# Designing a minibinder against a glycosyltransferase-like domain

The starting design is a 64-residue minibinder that lays two helices and their adjoining loops against its target, a glycosyltransferase subfamily 4-like N-terminal domain-containing protein. All structures and outcomes here come from computation, not from experiment.

Target: MRRLTVVLLLPARHSGGVERSTLEIAAALVAAGHRALVVSAGGRLVQPLLDSGAEHLTLDIGRKSLLTLRHLPTLRRLFAEVGADIVHARSRLPAWLGLYAIRAMPAAQRPHWVTTVHGLNSPSRYSAVMTSGERVICVSNSVRDYVRRHYPTVPEATLQVIPRGVDVAQWKARCCCCRGGAPA

Starting binder: MKKKLTEEEVEELIAENFDDAFEEALEKSDPNDPDAVQRAAYKIFIAMMREYGVEVDASDYGLN

This is the structural model for those sequences.
């Protein structure tokens, strides 16, 4: 079985549910034999993350400030250096940074891009980034129905309902059913 | 109207208006060009800070 490198982008400020589900996803990835790297401002999640065998890079990618967009070169270099197979964003500003960083990479080096929609943010160009994943994980049927109604150009095939977050077996299955190139 | 804002108050002002300003930047520029979006966002924030009397050197943000 091929080992994957998965980069998880977490917002700067603690968001209890998103923070906890990120710890669960990272631990599950490591238990499945994959490399999990979490990018965040740090805080109380770092030690449990390291204890699970995951890795952490401190970068405040969710801070709503003028300086946050300056993280793009750092993210691009990170994705290339670790050989990221998958980049997964769970909130809007980190998702914009992740998407822009991936687009700046040579096509052959680009990781697969996955987003998770947790809530029902007002429809907007800014919020639409959460529907930009080649897979868009919806945490409930209500979230999926919301995405379908407000973002009708998003292909139905990209939407997948996974309560509580990412099932590692489903990530492997997507890799085996393959869209060509690197694993998802 | 000019007010003296602390650094914390300026940061809070930016954070409170970030989503709307980023939305406007996406509207006013090519959303597939992050440099254009970044420049548009900086212009919007600099104008906001100057409205509150905060001195800003646009060259610090690459706008000149």
């Amino acid at each position: 079985m091929r080992r994957l490198t998965v980069v998880l982008l977490l917002p700067a400020r603690h968001s209890g549910g998103v923070e906890r589900s990120t710890l669960e996803i990272a631990a599950a990835l490591v238990a499945a034999g994959h490399r999990a790297l979490v990018v965040s401002a740090g805080g109380r999640l770092v030690q449990p993350l390291l204890d699970s065998g995951a890795e952490h890079l401190t970068l405040d990618i969710g801070r709503k400030s003028l300086l946050t967009l300056r993280h793009l070169p750092t993210l691009r270099r990170l994705f290339a250096e670790v050989g990221a197979d998958i980049v997964h964003a769970r909130s809007r500003l980190p998702a914009w940074l992740g998407l822009y960083a991936i687009r700046a990479m040579p096509a052959a080096q680009r990781p697969h891009w996955v987003t998770t929609v947790h809530g029902l943010n007002s429809p907007s160009r800014y919020s639409a980034v959460m529907t930009s994943g080649e897979r868009v994980i919806c945490v409930s049927n209500s979230v999926r129905d919301y995405v379908r109604r407000h973002y009708p150009t998003v292909p139905e095939a990209t939407l997948q309902v996974i309560p509580r977050g990412v099932d590692v077996a489903q990530w492997k299955a997507r890799c085996c059913c393959c869209r060509g190139g690197a694993p998802a | 109207m000019k007010k003296k804002l602390t650094e914390e108050e300026v940061e809070e002002l930016i954070a409170e208006n970030f989503d709307d300003a980023f939305e406007e930047a996406l509207e006013k520029s090519d959303p597939n060009d992050p440099d254009a979006v970044q420049r548009a966002a900086y212009k919007i924030f600099i104008a906001m800070m100057r409205e509150y009397g905060v001195e800003v050197d646009a060259s610090d943000y690459g706008l000149n």

Helix 1 of the binder runs from the target's loop at Lys64 to Leu66, past Arg92, Leu93 and Trp96, to another loop at Ser124 and Arg125. The binder's connecting loop meets the target's Tyr100 and Arg103, and helix 2 returns along the target's Leu72, Leu69 and Leu66. Each mutant is built on, and compared with, the best design so far, called the incumbent.

## Around the target's Leu66 and Leu69

The I14F+K43R mutant is scored against the starting design, and its predicted binding is about equivalent. Binder Ile14 rests on the target's Leu66, and phenylalanine extends that contact to Lys64 and Ser65. Binder position 43 has no lasting contact as either lysine or arginine. The wider contact brings no evident gain, and neither swap is kept.

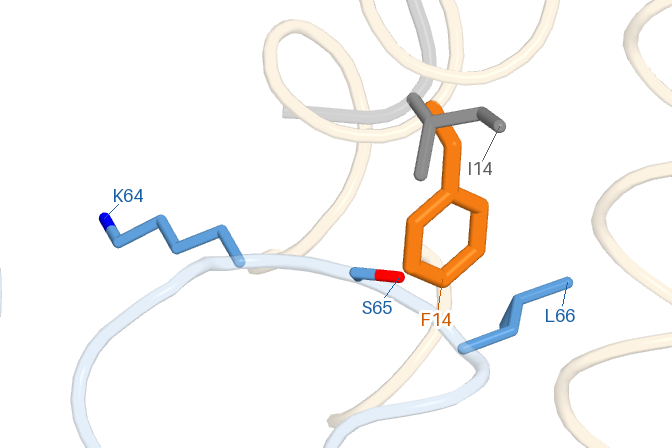
I14F beside the target's Lys64, Ser65 and Leu66, with the old side chain gray, the new one orange and target residues blue. The close-ups each come from a single predicted structure, whose polar contacts are dashed; the discussion ignores those that don't recur across predictions.

Carrying Q38F, the binder is predicted to bind worse than the incumbent. Binder Gln38 lies against the target's Leu69. Phenylalanine also reaches Leu93 and Leu97, but the pose shifts. A ring among leucines looks like good chemistry, yet making room for it may disturb the fit elsewhere. Gln38 stays.

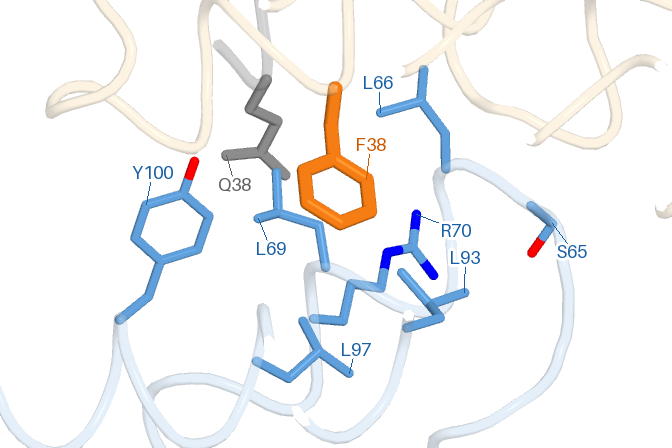
Q38F with the target's Ser65, Leu66, Leu69, Arg70, Leu93, Leu97 and Tyr100.

## Helix 1 and the binder's loops

For E23D, predicted binding improves. Binder Glu23 touches the target's Ser124 and Arg125 and hydrogen-bonds to the backbone of Arg125 and Tyr126. Aspartate keeps those bonds while its packing moves to Tyr126. Having one methylene fewer, it may lose less freedom on binding, though the contacts alone do not settle the reason. This mutant becomes the incumbent.

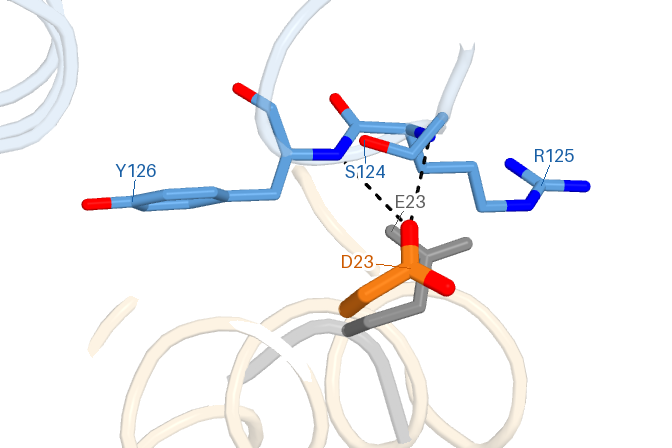
E23D beside the target's Ser124, Arg125 and Tyr126.

With F18L, the modelled complex seems far more loosely bound. Binder Phe18 sits against the target's Lys64, Ser65 and Leu93, whereas the leucine mutant cannot be placed reliably on the target. Leucine is hydrophobic too, so the site probably needs the reach or flat face of the ring. Phe18 is retained.

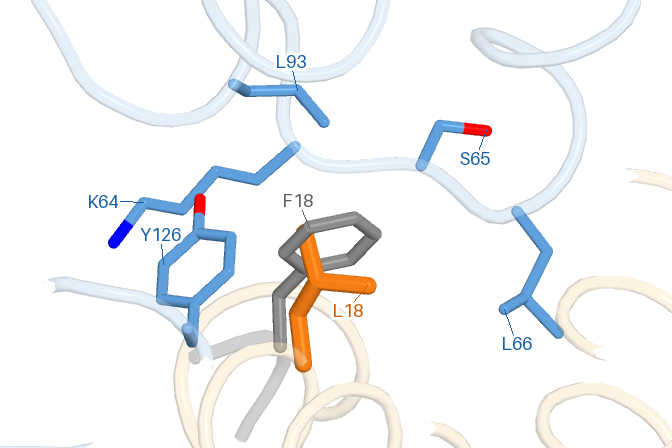
F18L with the target's Lys64, Ser65, Leu66, Leu93 and Tyr126.

Taken on its own, Y61F appears roughly neutral for predicted binding. Near the binder's C-terminus, either ring leans on the target's Leu66, suggesting that the tyrosine hydroxyl contributes little. The incumbent stands.

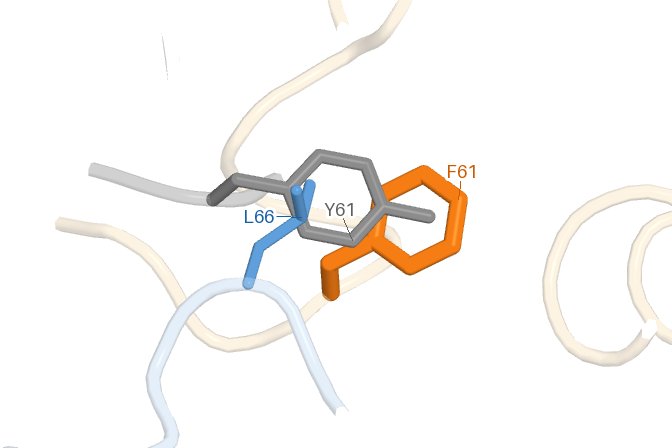
Y61F near the target's Leu66, with the old binder laid onto the new pose.

When N32H is scored against the incumbent, its computed binding is much the same. In the binder's connecting loop, asparagine and histidine both hydrogen-bond to the target's Arg103. One acceptor seems to serve as well as the other, and Asn32 remains.

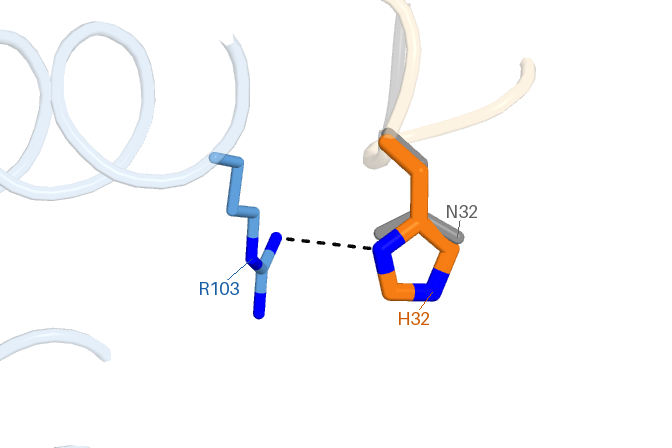
N32H beside the target's Arg103.

Carrying F18E, the binder is expected to bind far worse. The ring that met the target's Lys64, Ser65 and Leu93 is gone, and again no dependable pose emerges. Glutamate could in principle pair with Lys64, but it is a poor partner for Leu93. Together with F18L, this points to a need for a large aromatic group, and the swap is dropped.

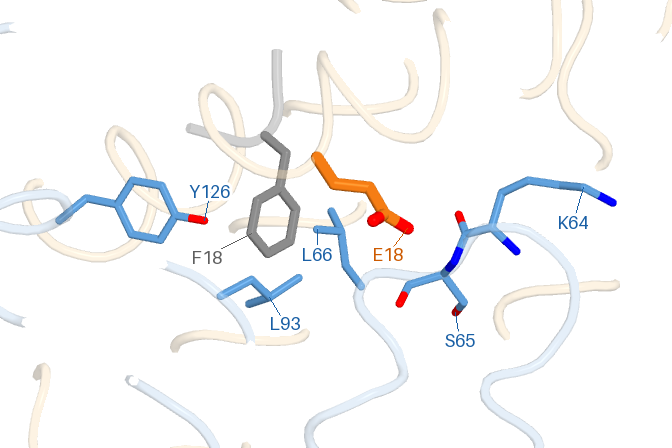
F18E with the target's Lys64, Ser65, Leu66, Leu93 and Tyr126.

For P31E+R50K, predicted binding persists essentially unchanged. Binder Pro31 hydrogen-bonds through its backbone to the target's Tyr100. Glutamate preserves this bond and adds packing and a salt bridge with Arg125, while binder position 50 stays clear of any regular contact. Exposed salt bridges often barely repay the cost of shedding water, which may apply here. Neither swap goes forward.

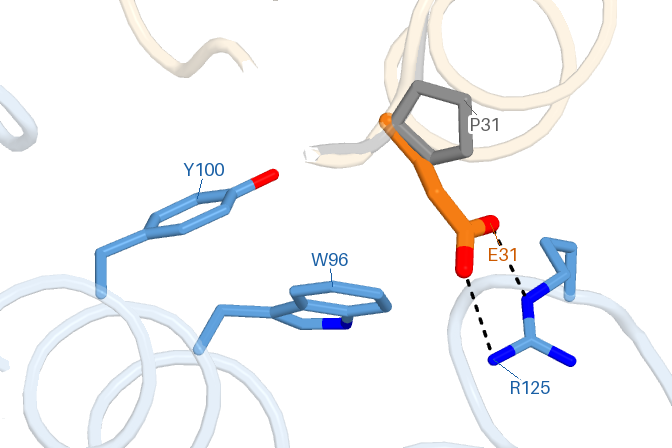
P31E with the target's Trp96, Tyr100 and Arg125.

## Helix 2 and the target's Arg103 and Arg125

With D23Q+F45R, the modelled complex seems more tightly bound. Binder Gln23 keeps the hydrogen bonds to the target's Arg125 and Tyr126 backbone, so these do not require a charge, and it packs against Arg125 instead of Tyr126. On helix 2, Phe45 touched the target's Leu66, while arginine's long aliphatic stem covers Leu67 as well.

The neighbors adjust too. Binder Phe18 and Ala21 gain contact with the target's Leu66, and binder Glu11 trades a salt bridge with Arg63 for a hydrogen bond to Ser65. Binder Asp19 loses its salt bridge to Lys64 and hydrogen bond to Tyr126. Neither swap can be credited alone, and both enter the incumbent.

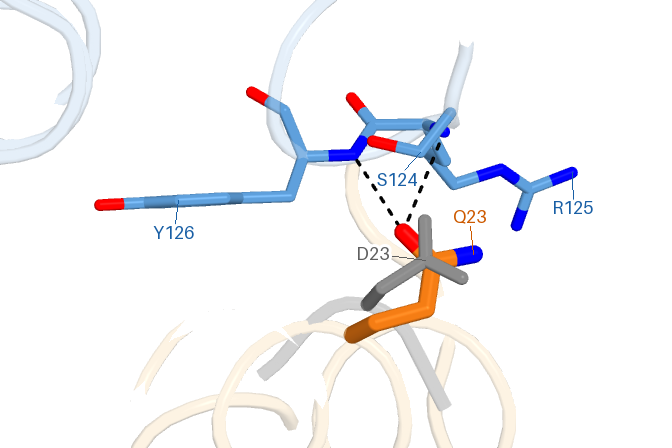
D23Q beside the target's Ser124, Arg125 and Tyr126.

By itself, A41W appears to disfavor predicted binding strongly. Binder Ala41 touches the target's Leu66, and tryptophan reaches Ser65 too. Binder Asp19 regains the target's Lys64 and binder Tyr42 meets Leu66, but binder Ile14 and Phe18 lose Leu66, and Glu11 loses its bond to Ser65. The bulky indole probably crowds helix 1 away from this loop. It is not kept.

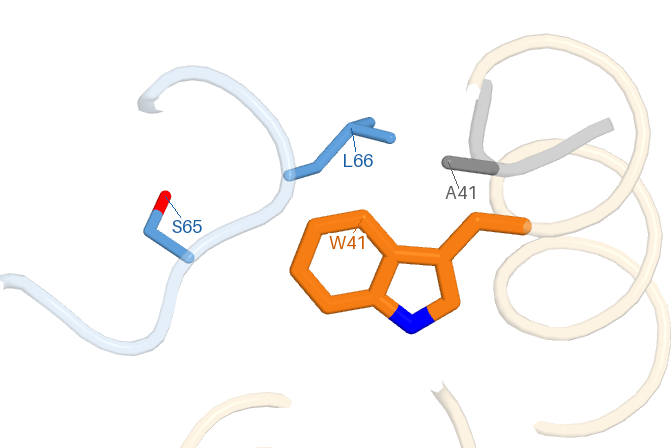
A41W beside the target's Ser65 and Leu66.

Set against the incumbent, N32D is judged about equivalent in computed binding. Binder Asn32 now only grazes the target's Arg103, and aspartate forms a salt bridge with it. Elsewhere, binder Val37 gains the target's Leu69 while binder Phe18 loses Leu66. As with histidine, changing the partner for Arg103 makes little difference, so asparagine stays.

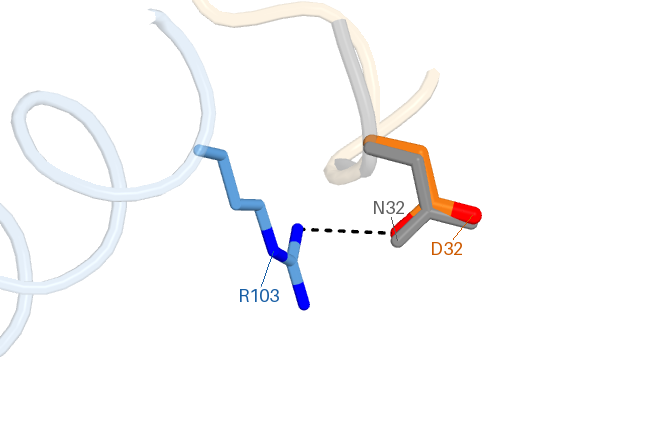
N32D beside the target's Arg103.

Carrying A41L, the binder is predicted to bind better than the incumbent. Where alanine touched only the target's Leu66, leucine spans Leu66 and Leu69. Binder Val37 also meets Leu69, binder Tyr42 hydrogen-bonds to Arg70, and binder Asp19 recovers its salt bridge with Lys64. Lost are the contacts of binder Glu11, Phe22 and Pro31 with the target's Ser65, Leu69 and Arg125, respectively. Leucine seems to fill hydrophobic space that alanine leaves open, without tryptophan's crowding. This is the new incumbent.

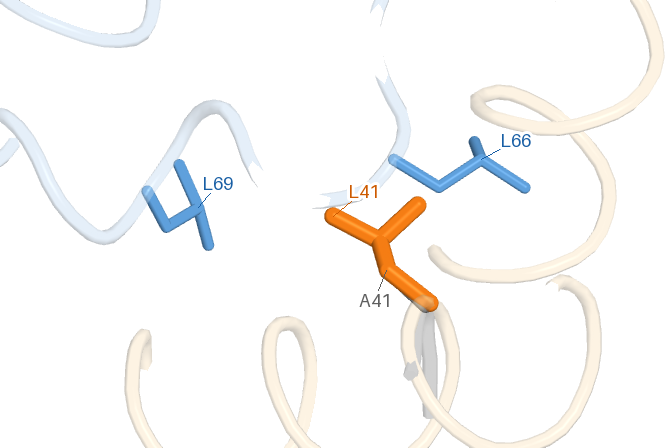
A41L with the target's Leu66 and Leu69.

## Facing the target's Arg92, Trp96 and Tyr126

For D19R+Y61F, predicted binding deteriorates sharply. Binder Asp19 forms salt bridges with the target's Lys64 and Arg92 and lies against Tyr126, while binder Tyr61 just brushes Leu67 and Arg70. The mutant has no trustworthy pose. Since Y61F was neutral in an earlier design, the likelier cause is arginine facing positive charges, though D19R is not tested alone. Both swaps are discarded.

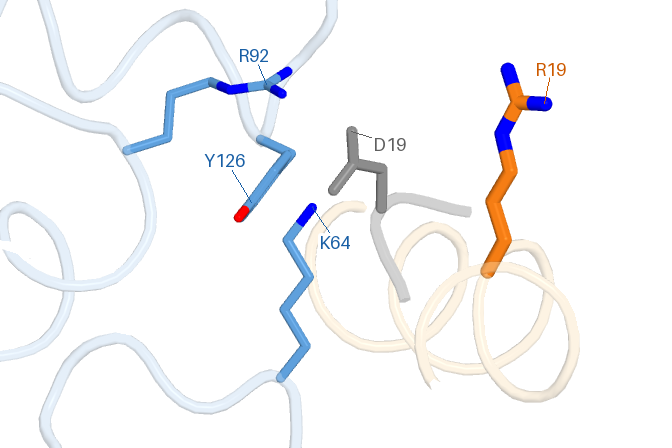
D19R with the target's Lys64, Arg92 and Tyr126, the mutant laid onto the earlier design's pose.

With F22N+P31R, the complex is computed to be far more loosely bound. Binder Phe22 nestles against the target's Trp96 and Tyr126, and binder Pro31 makes its backbone bond to Tyr100. The mutant's placement is too uncertain to assign new contacts. Asparagine removes aromatic packing, and the new arginine may repel the target's Arg125, so either swap could contribute. The incumbent holds.

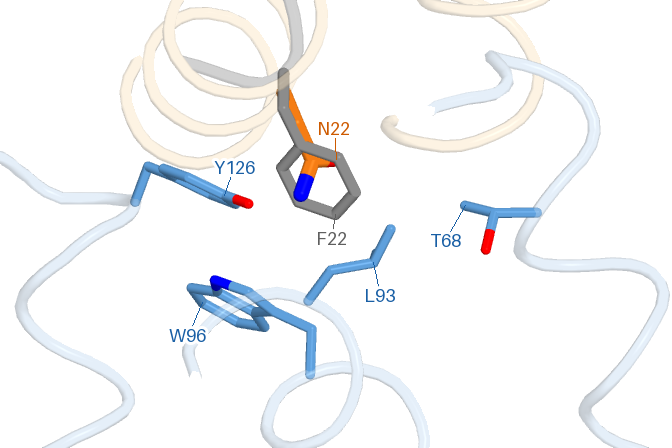
F22N with the target's Thr68, Leu93, Trp96 and Tyr126, the mutant laid onto the earlier design's pose.

Taken on its own, F22V appears to disfavor predicted binding. Valine still touches the target's Tyr126 but no longer reaches Trp96. Binder Phe18 also loses Tyr126, and binder Asp19 loses its salt bridge with Lys64. A small hydrophobic side chain seems unable to replace a ring that spans both aromatics and may steady its neighbors. Phe22 stays.

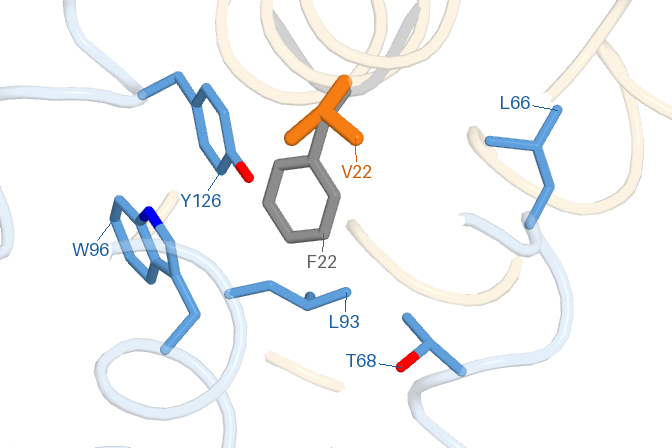
F22V with the target's Leu66, Thr68, Leu93, Trp96 and Tyr126.

## What the target wants

The best design overall is E23Q+A41L+F45R, with position 23 reached by way of aspartate. Its interface is confidently modelled, and its predicted binding is far better than that of the starting design.

Final binder: MKKKLTEEEVEELIAENFDDAFQEALEKSDPNDPDAVQRALYKIRIAMMREYGVEVDASDYGLN

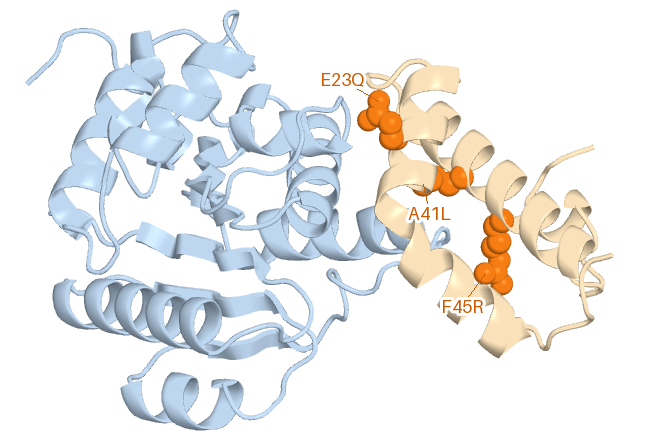
The final complex, with the target pale blue, the binder pale orange and side chains that differ from the start as orange spheres.

On helix 1, the predictions favor phenylalanine at binder position 18, against the target's Lys64 loop and Leu93, and at 22, against Trp96 and Tyr126. They support an acid at 19, facing the target's Lys64 and Arg92, and a side chain at 23 that hydrogen-bonds to the backbone of Arg125 and Tyr126. On helix 2, they favor covering the target's Leu66, Leu67 and Leu69, with a medium-sized hydrophobic residue at 41 and, in combination with Gln23, arginine at 45.

They argue against smaller or polar replacements for the binder's Phe18 and Phe22, bulky rings at 38 or 41, and probably a positive charge at 19. Extra salt bridges from the connecting loop bring no clear predicted gain. What the predictions favor is added contact that leaves the existing fit largely intact.